Interviewer: This site on outer membrane protein W, from Pseudomonadota, mixes greasy side chains with acidic ones and exposed backbone. How does a nanobody cover the first while finding polar partners for the rest?

The target sequence is: MKKLLPLMIAAAVTSPFAMAHQAGDILVRGGLAFVSPQESSTPVELEINDNMQLGLTLSYMMTDNWGVELLAATPFSHSVKLGGSEVAKIKHLPPTLMGQYYFGDAQSKVRPYVGIGVNYTTFFDEEGRGALAGTDVKVDDSWGVAGQVGIDMAITDRWFVNGSAWIMDIDTDVHTAIGTINTKVDPMAFMVGVGYRF

The starting nanobody is: QVQLVESGGGLVQAGGSLRLSCAASGSISSINVMGWYRQAPGKQRELVAAINFFGYTDYADSVKGRFTISRDNAKNTVYLQMNSLKPGDTAVYYCNLRQRRDLDNYDYWGQGTQVTVSS

The two are predicted to dock like this:
Amino acid sequence: MKKLLPLMIAAAVTSPFAMAHQAGDILVRGGLAFVSPQESSTPVELEINDNMQLGLTLSYMMTDNWGVELLAATPFSHSVKLGGSEVAKIKHLPPTLMGQYYFGDAQSKVRPYVGIGVNYTTFFDEEGRGALAGTDVKVDDSWGVAGQVGIDMAITDRWFVNGSAWIMDIDTDVHTAIGTINTKVDPMAFMVGVGYRF
Amino acid sequence: QVQLVESGGGLVQAGGSLRLSCAASGSISSINVMGWYRQAPGKQRELVAAINFFGYTDYADSVKGRFTISRDNAKNTVYLQMNSLKPGDTAVYYCNLRQRRDLDNYDYWGQGTQVTVSS
């Protein structure tokens, strides 16, 4: 996969007055979120394409190392294929709530982190295409576990750059005129962007 | 507009205990972080312990297992129970309140209370 963004690692320069993430901070991150489904389905094999949208996260630091995060994005849009031919187009929103552990301390300019949480994915604007054109397509909502890794690197006292990777357990049923198709979407997602510490 | 009043410092023998208190008054937000920092002569001010409004805590590695931070949200008061004190704990201890005004997070500091641990 040549589309993975390079991991940016910079040596931290310690400063006694550097304001890295600390208890009580609010972090807002915005950037490009690339979603790549790792789909499988039964009784027929659906193919779901990649999509890229604007991502937004909001984090609150409970301590210098533990945070909570809410992920939002503009709606992702995916083409769904059967046997190489498009049979549906769908949109979804995957709001995700994460608990996070940040490595380093409040003076570290580079803060790698890991997280685990809960994803809720809602689907909408389902449209039958091709052989299913003019018929109803519905995709059930999903609850699942999400995991993340990421890195924040300070630029100034308030601005930082962010890179992150996510996995999400999204399991749903696709209801079509030809039957119900159990679909594991299970995307990998990557985000690159900038953040601001309030 | 925000005042922090520390109490409980003093002189104690190594191995002894002290309990610091800090009461906040004035324009106090219900969502805040309170804590204690310390500064020994010739050294930089360092975090000792912090506690947020939910009760989640941070501790410096040097004090874990010996110091306990707690808070009374109704009184806007934070406490530091310091057990098994060592001469290296000797410092001025400062109360800190961190809270938001508008979009910015502001730090407020007390005047400090001396803790001296004799050998």

Designer: We can take it one step at a time, comparing each variant with the working design, the best so far. All structures and binding effects here are computed, not measured. Numbering runs sequentially along each chain, without an antibody scheme.

Interviewer: First, in the binder's CDR3 loop, Arg100 to Ile and Leu103 to Met. Arg100 hydrogen-bonds to the backbone of target Gly24 and Phe198 and packs against Ile26 and Phe198. Leu103 also rests on Phe198.

Designer: The variant is predicted to bind much worse, and has no reliable pose. Isoleucine's side chain cannot donate hydrogen bonds, which may matter, but the two changes can't be separated.

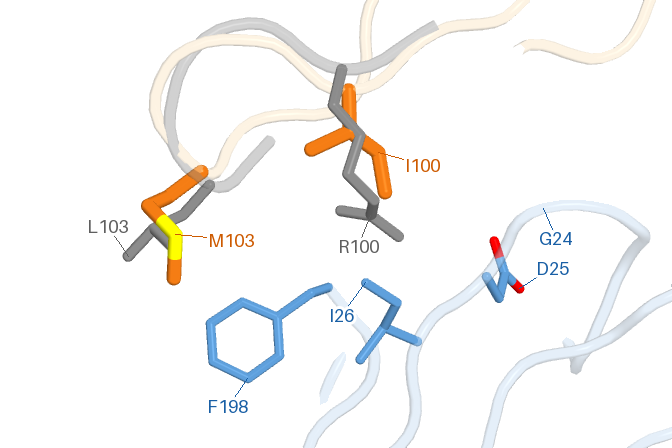
Arg100 to Ile and Leu103 to Met near target Gly24, Asp25, Ile26 and Phe198, with old side chains gray, new ones orange and target residues blue. The close-ups each come from a single predicted structure, whose polar contacts are dashed; the discussion ignores those that don't recur across predictions.

Interviewer: What about Asn105 to Phe? This CDR3 asparagine hydrogen-bonds to the target's Gly24 backbone.

Designer: That is expected to be a far weaker binder. Its placement is uncertain, but a bulky ring with no hydrogen-bonding group probably suits that backbone poorly.

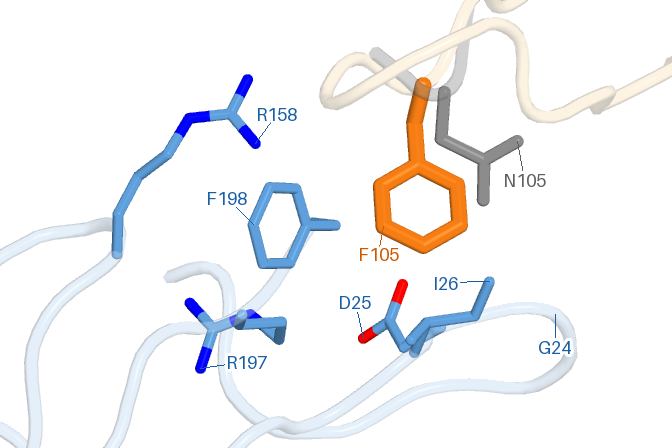
Asn105 to Phe, overlaid on the earlier pose near target Gly24, Asp25, Ile26 and Phe198.

Interviewer: In CDR2, Phe54 lies against target Met62. How does Phe54 to Ser fare?

Designer: It is predicted to bind much worse, with no dependable arrangement on the target. Small, polar serine likely cannot replace the ring's nonpolar contact with methionine.

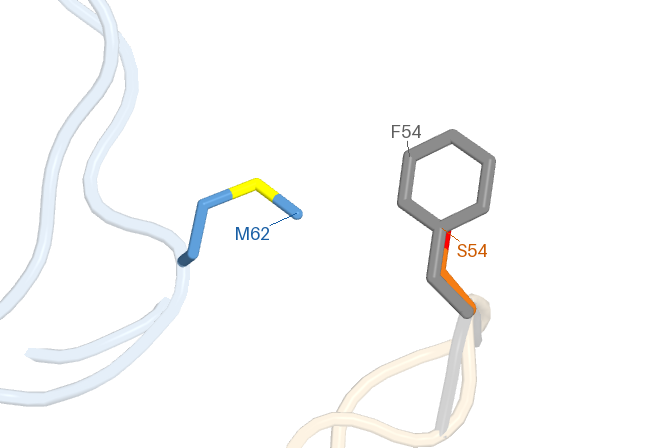
Phe54 to Ser, overlaid on the earlier pose beside target Met62.

Interviewer: Also in CDR2, Thr57 to Tyr with Asp58 to Lys. Thr57 grazes target Thr63. Asp58 packs against Thr63 and Asp64 and hydrogen-bonds to Thr63 and the Asp64 backbone, though it sits near Asp64's like charge.

Designer: Together they are expected to make a much weaker binder, and no clear pose emerges. Lysine offers an opposite charge but cannot accept hydrogen bonds as aspartate does. The larger tyrosine could equally be responsible.

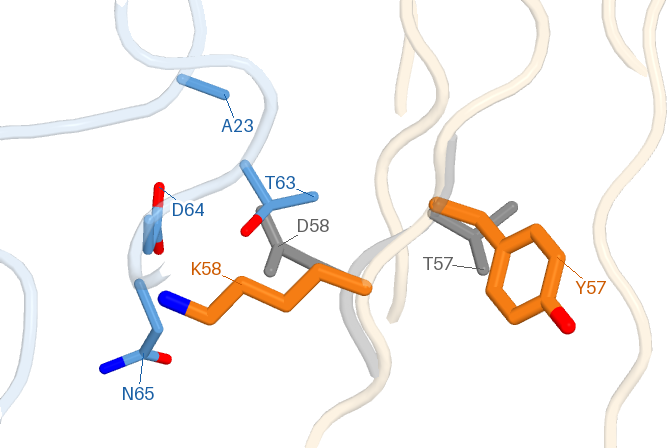
Thr57 to Tyr and Asp58 to Lys, overlaid on the earlier pose near target Thr63 and Asp64.

Interviewer: Arg98 in CDR3 packs against target Gln22 and hydrogen-bonds to the Ala23 backbone. Suppose we take Arg98 to His?

Designer: Then the nanobody is predicted to bind far worse, without a trustworthy pose. Histidine is shorter and mostly neutral, so it may not reach the same partners.

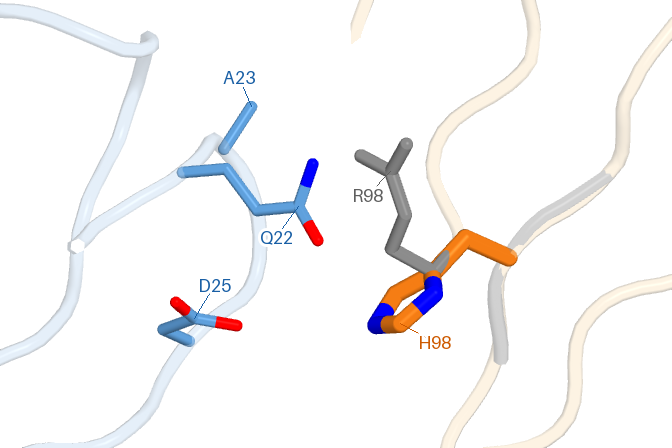
Arg98 to His, overlaid on the earlier pose near target Gln22, Ala23 and Asp25.

Interviewer: And Arg98 to Gln with Arg100 to Ile? Between them, those arginines touch target Gln22, Ala23, Gly24, Ile26 and Phe198.

Designer: This too is expected to be a much weaker binder, and it can't be placed reliably. Two long, charged hydrogen-bond donors go at once, so neither change alone can be blamed.

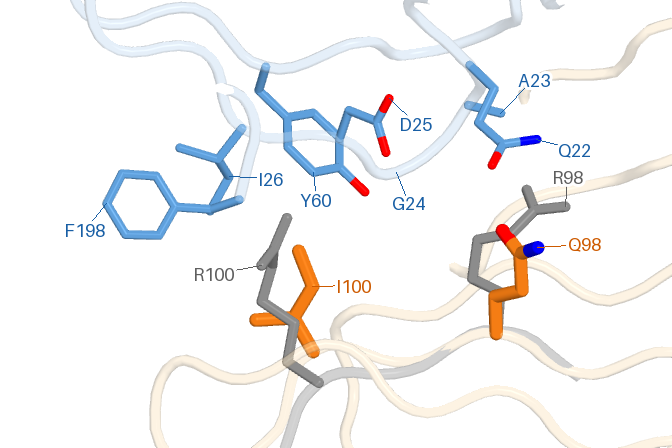
Arg98 to Gln and Arg100 to Ile, overlaid on the earlier pose near target Gln22, Ala23, Gly24, Ile26 and Phe198.

Interviewer: Next is Asp58 to Leu alone, where the binder hydrogen-bonds to target Thr63 and Asp64 and meets that like charge.

Designer: It is predicted to bind far worse, and the pose is unresolved. Leucine removes the repulsion but also the side chain's hydrogen bonding, which seems the greater loss.

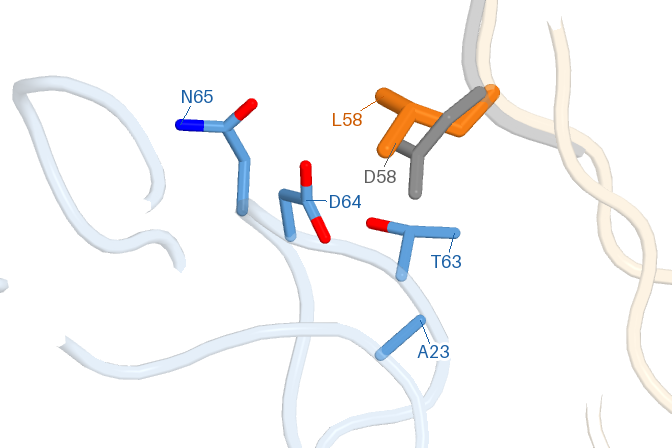
Asp58 to Leu, overlaid on the earlier pose near target Thr63 and Asp64.

Interviewer: What does Arg98 to Lys do at the contact with target Gln22 and Ala23?

Designer: Lysine is expected to give a much weaker binder, again with no settled pose. Positive charge alone appears insufficient. With histidine also faring poorly, arginine's reach and broad, flat hydrogen-bonding tip are the likely requirement.

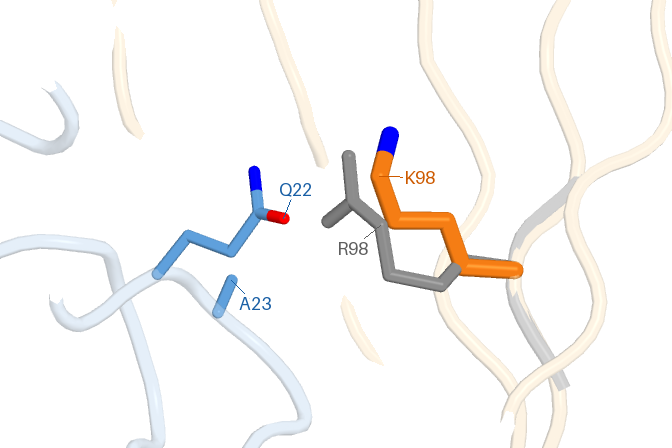
Arg98 to Lys, overlaid on the earlier pose near target Gln22 and Ala23.

Interviewer: In CDR2, Tyr56 packs against target Met62. What happens with Tyr56 to Trp?

Designer: It is predicted to bind better and becomes the working design. Trp56 keeps Met62 and also reaches target Thr63 and Trp66, although binder Asp58 stops packing against Asp64. The larger ring system probably helps by covering more of this patch.

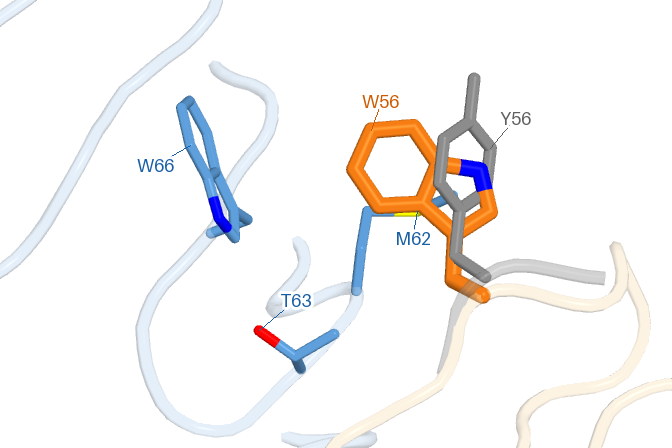
Tyr56 to Trp beside target Met62, Thr63 and Trp66.

Interviewer: With Trp56 in place, consider Asn52 to Thr. That CDR2 asparagine hydrogen-bonds to the target's Met62 backbone.

Designer: The result is expected to be a far weaker binder, with no convincing placement. Threonine is polar too, but its shorter, branched side chain may not reach the backbone.

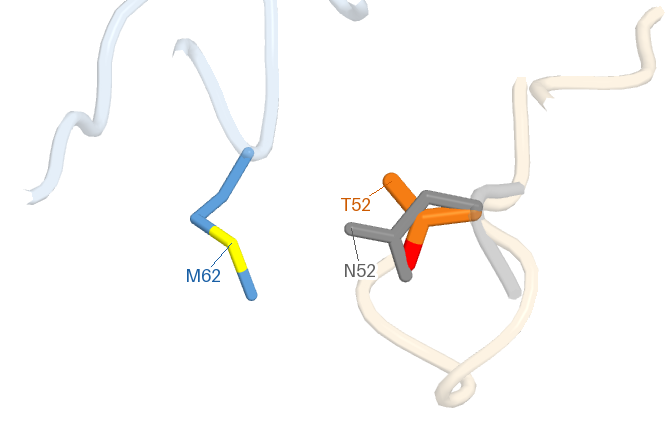
Asn52 to Thr, overlaid on the earlier pose beside target Met62.

Interviewer: Now Trp56 to Phe and Thr57 to Ser. The tryptophan touches target Met62, Thr63 and Trp66, while the threonine just brushes Thr63.

Designer: That pair is predicted to bind worse. Phe56 holds only Met62, and Ser57 still brushes Thr63. This fits a preference for the larger ring, though serine may contribute.

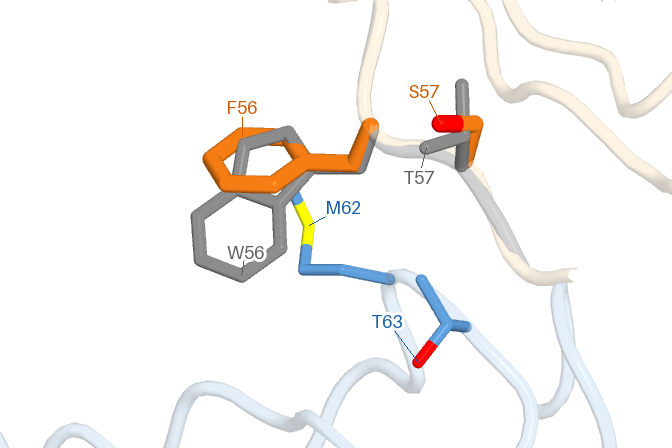
Trp56 to Phe and Thr57 to Ser near target Met62 and Thr63, with the old binder overlaid on the new pose.

Interviewer: Back in CDR3, where Leu103 rests on target Phe198, how about Leu103 to Asp?

Designer: It is expected to be a much weaker binder. Asp103 hardly meets Phe198, and the pose shifts. Binder Tyr37 and Trp109 lose their packing on target Phe17, while binder Asn105 gains a hydrogen bond to Asp25. A carboxylate is probably a poor neighbour for the nonpolar Phe198 ring.

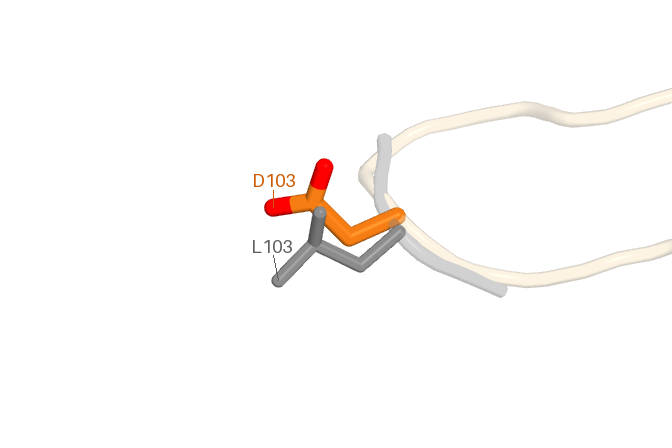
Leu103 to Asp, with the old binder overlaid on the new pose and no target residue close enough to draw.

Interviewer: Then Ile31 to Leu in CDR1, with Asp58 to Gln. Ile31 grazes target Tyr60. Asp58 now packs against Thr63 and remains near Asp64's negative charge.

Designer: This combination is predicted to bind better, and both changes enter the working design. Gln58 packs against Thr63 and Asp64 and hydrogen-bonds to Asp64's side chain and backbone. Leu31 still only grazes Tyr60. The pose shifts, and framework Gln3 gains contact with target Ile9.

A neutral amide plausibly removes the repulsion while offering hydrogen bonding that leucine at 58 could not. Still, neither change is tested alone.

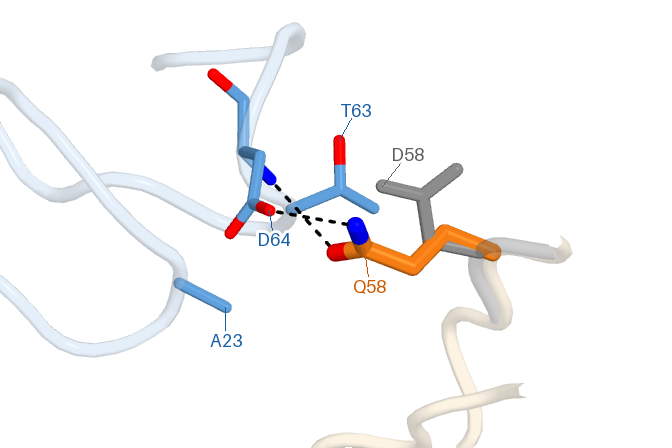
Asp58 to Gln near target Ala23, Thr63 and Asp64, with the old binder overlaid on the new pose.

Interviewer: What about Phe54 to Tyr, at the binder's contact with target Met62?

Designer: That is expected to be a far weaker binder, with no reliable pose to inspect. The added hydroxyl may be crowded or buried without a partner. Taken with serine, it suggests this position needs a wholly nonpolar side chain.

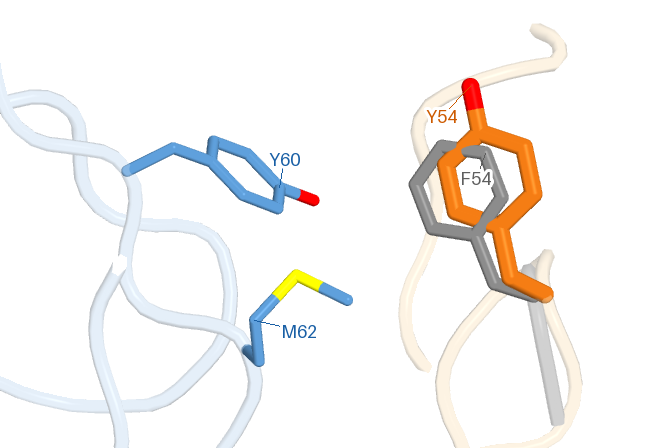
Phe54 to Tyr, overlaid on the earlier pose near target Tyr60 and Met62.

Interviewer: Val33 in CDR1 sits against target Ala23. And Val33 to Ala?

Designer: The variant is predicted to bind much worse. Ala33 makes no consistent target contact, and binder Gln3 loses Ile9, though binder Asn105 gains a hydrogen bond to Asp25. Valine's extra carbons likely fill a space that alanine leaves open.

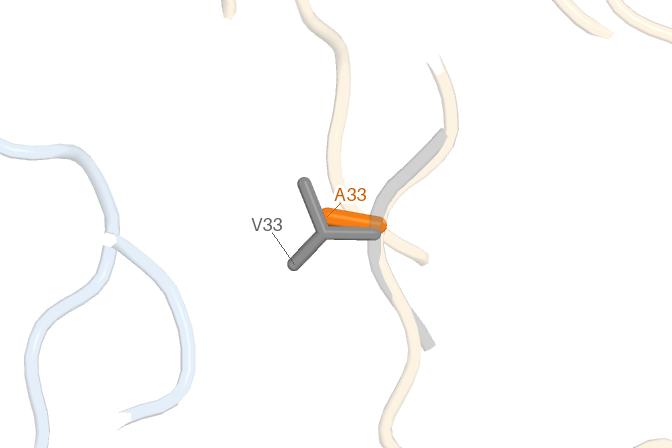
Val33 to Ala, with the old binder overlaid on the new pose and no target residue close enough to draw.

Interviewer: Take Thr57 to Val with Tyr108 to Met. Thr57 brushes target Thr63, and Tyr108 in CDR3 packs against Ala10 and Ala12.

Designer: They are predicted to bind about as well as the working design, which stays as it is. Val57 still brushes Thr63, while Met108 has no lasting contact. The pose shifts, and framework Gln3 and Gln111 lose target Ile9 and Met8. Those contacts may contribute little.

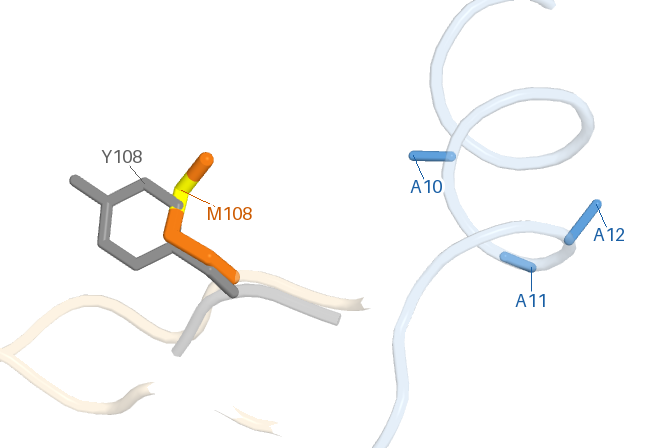
Tyr108 to Met near target Ala10, Ala11 and Ala12.

Interviewer: In CDR3, Arg101 to Thr and Asp104 to Asn? Arg101 has no regular target contact, and Asp104 forms a salt bridge with target Arg158.

Designer: This is expected to be an about equally strong binder, and neither change is kept. Thr101 makes no consistent contact either, and Asn104 only skims Arg158, Tyr196 and Phe198. Binder Gln3 and Gln111 again lose their packing. The salt bridge seems dispensable, at least in this pairing.

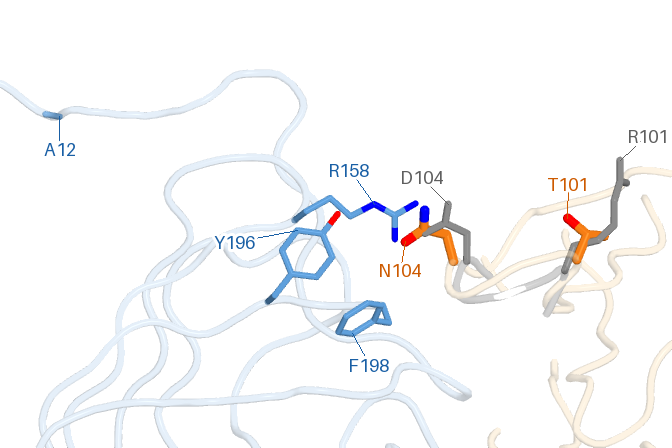
Arg101 to Thr and Asp104 to Asn near target Ala12, Arg158, Tyr196 and Phe198.

Interviewer: And Leu103 to Phe, where the leucine rests on target Phe198?

Designer: It is predicted to bind about the same, so leucine stays. Phe103 makes only light contact with Phe198, and binder Gln3 loses Ile9. Aspartate also touches lightly yet fares far worse, so avoiding a negative charge here may matter more than close packing.

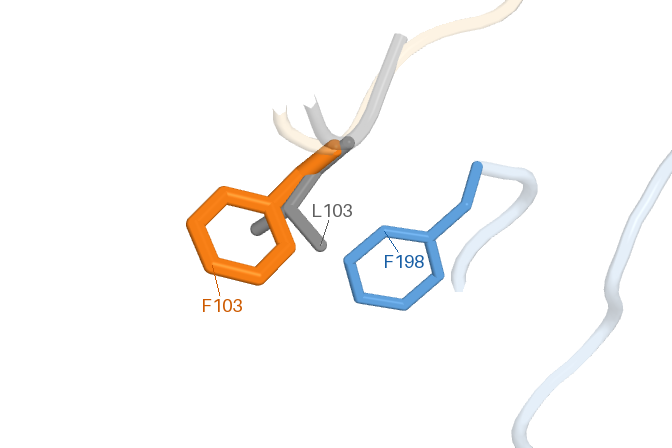
Leu103 to Phe beside target Phe198.

Interviewer: Which design is best overall?

Designer: The one carrying Ile31 to Leu, Tyr56 to Trp and Asp58 to Gln. It is predicted to bind far better than the start, and its interface is modelled with confidence.

Its sequence is: QVQLVESGGGLVQAGGSLRLSCAASGSISSLNVMGWYRQAPGKQRELVAAINFFGWTQYADSVKGRFTISRDNAKNTVYLQMNSLKPGDTAVYYCNLRQRRDLDNYDYWGQGTQVTVSS

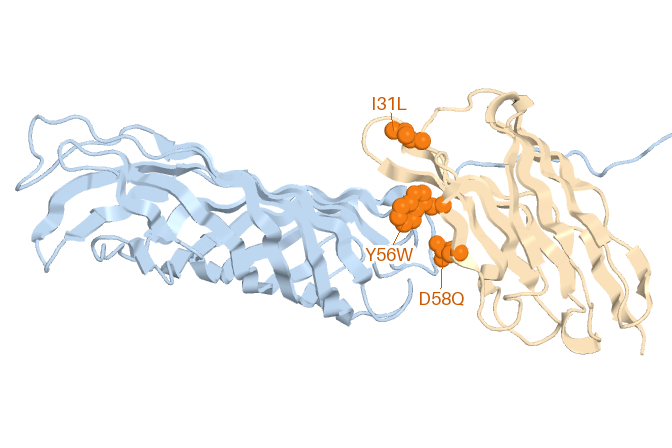
The final complex, with the target pale blue, the binder pale orange and side chains that differ from the start as orange spheres.

Interviewer: So what does this target want from a binder?

Designer: Around target Met62, Thr63 and Trp66, the predictions favor nonpolar Phe54, a broad Trp56 ring and Asn52 bonding to the backbone. Beside target Asp64, they favor a neutral hydrogen-bonding side chain at 58, although glutamine's gain comes paired with Leu31.

Along target Gln22 to Gly24, they favor Arg98, Val33 and Asn105. Near Phe198, they favor leucine or phenylalanine at 103 and keeping Arg100, which is only ever replaced alongside another change. Binder positions 101, 104 and 108 look more forgiving.

They argue against hydroxyl-bearing residues at 54, a smaller side chain at 33, an acid at 103 and nonpolar replacements at 58 or 105. Even mild swaps, such as lysine at 98 or threonine at 52, are predicted to weaken binding sharply.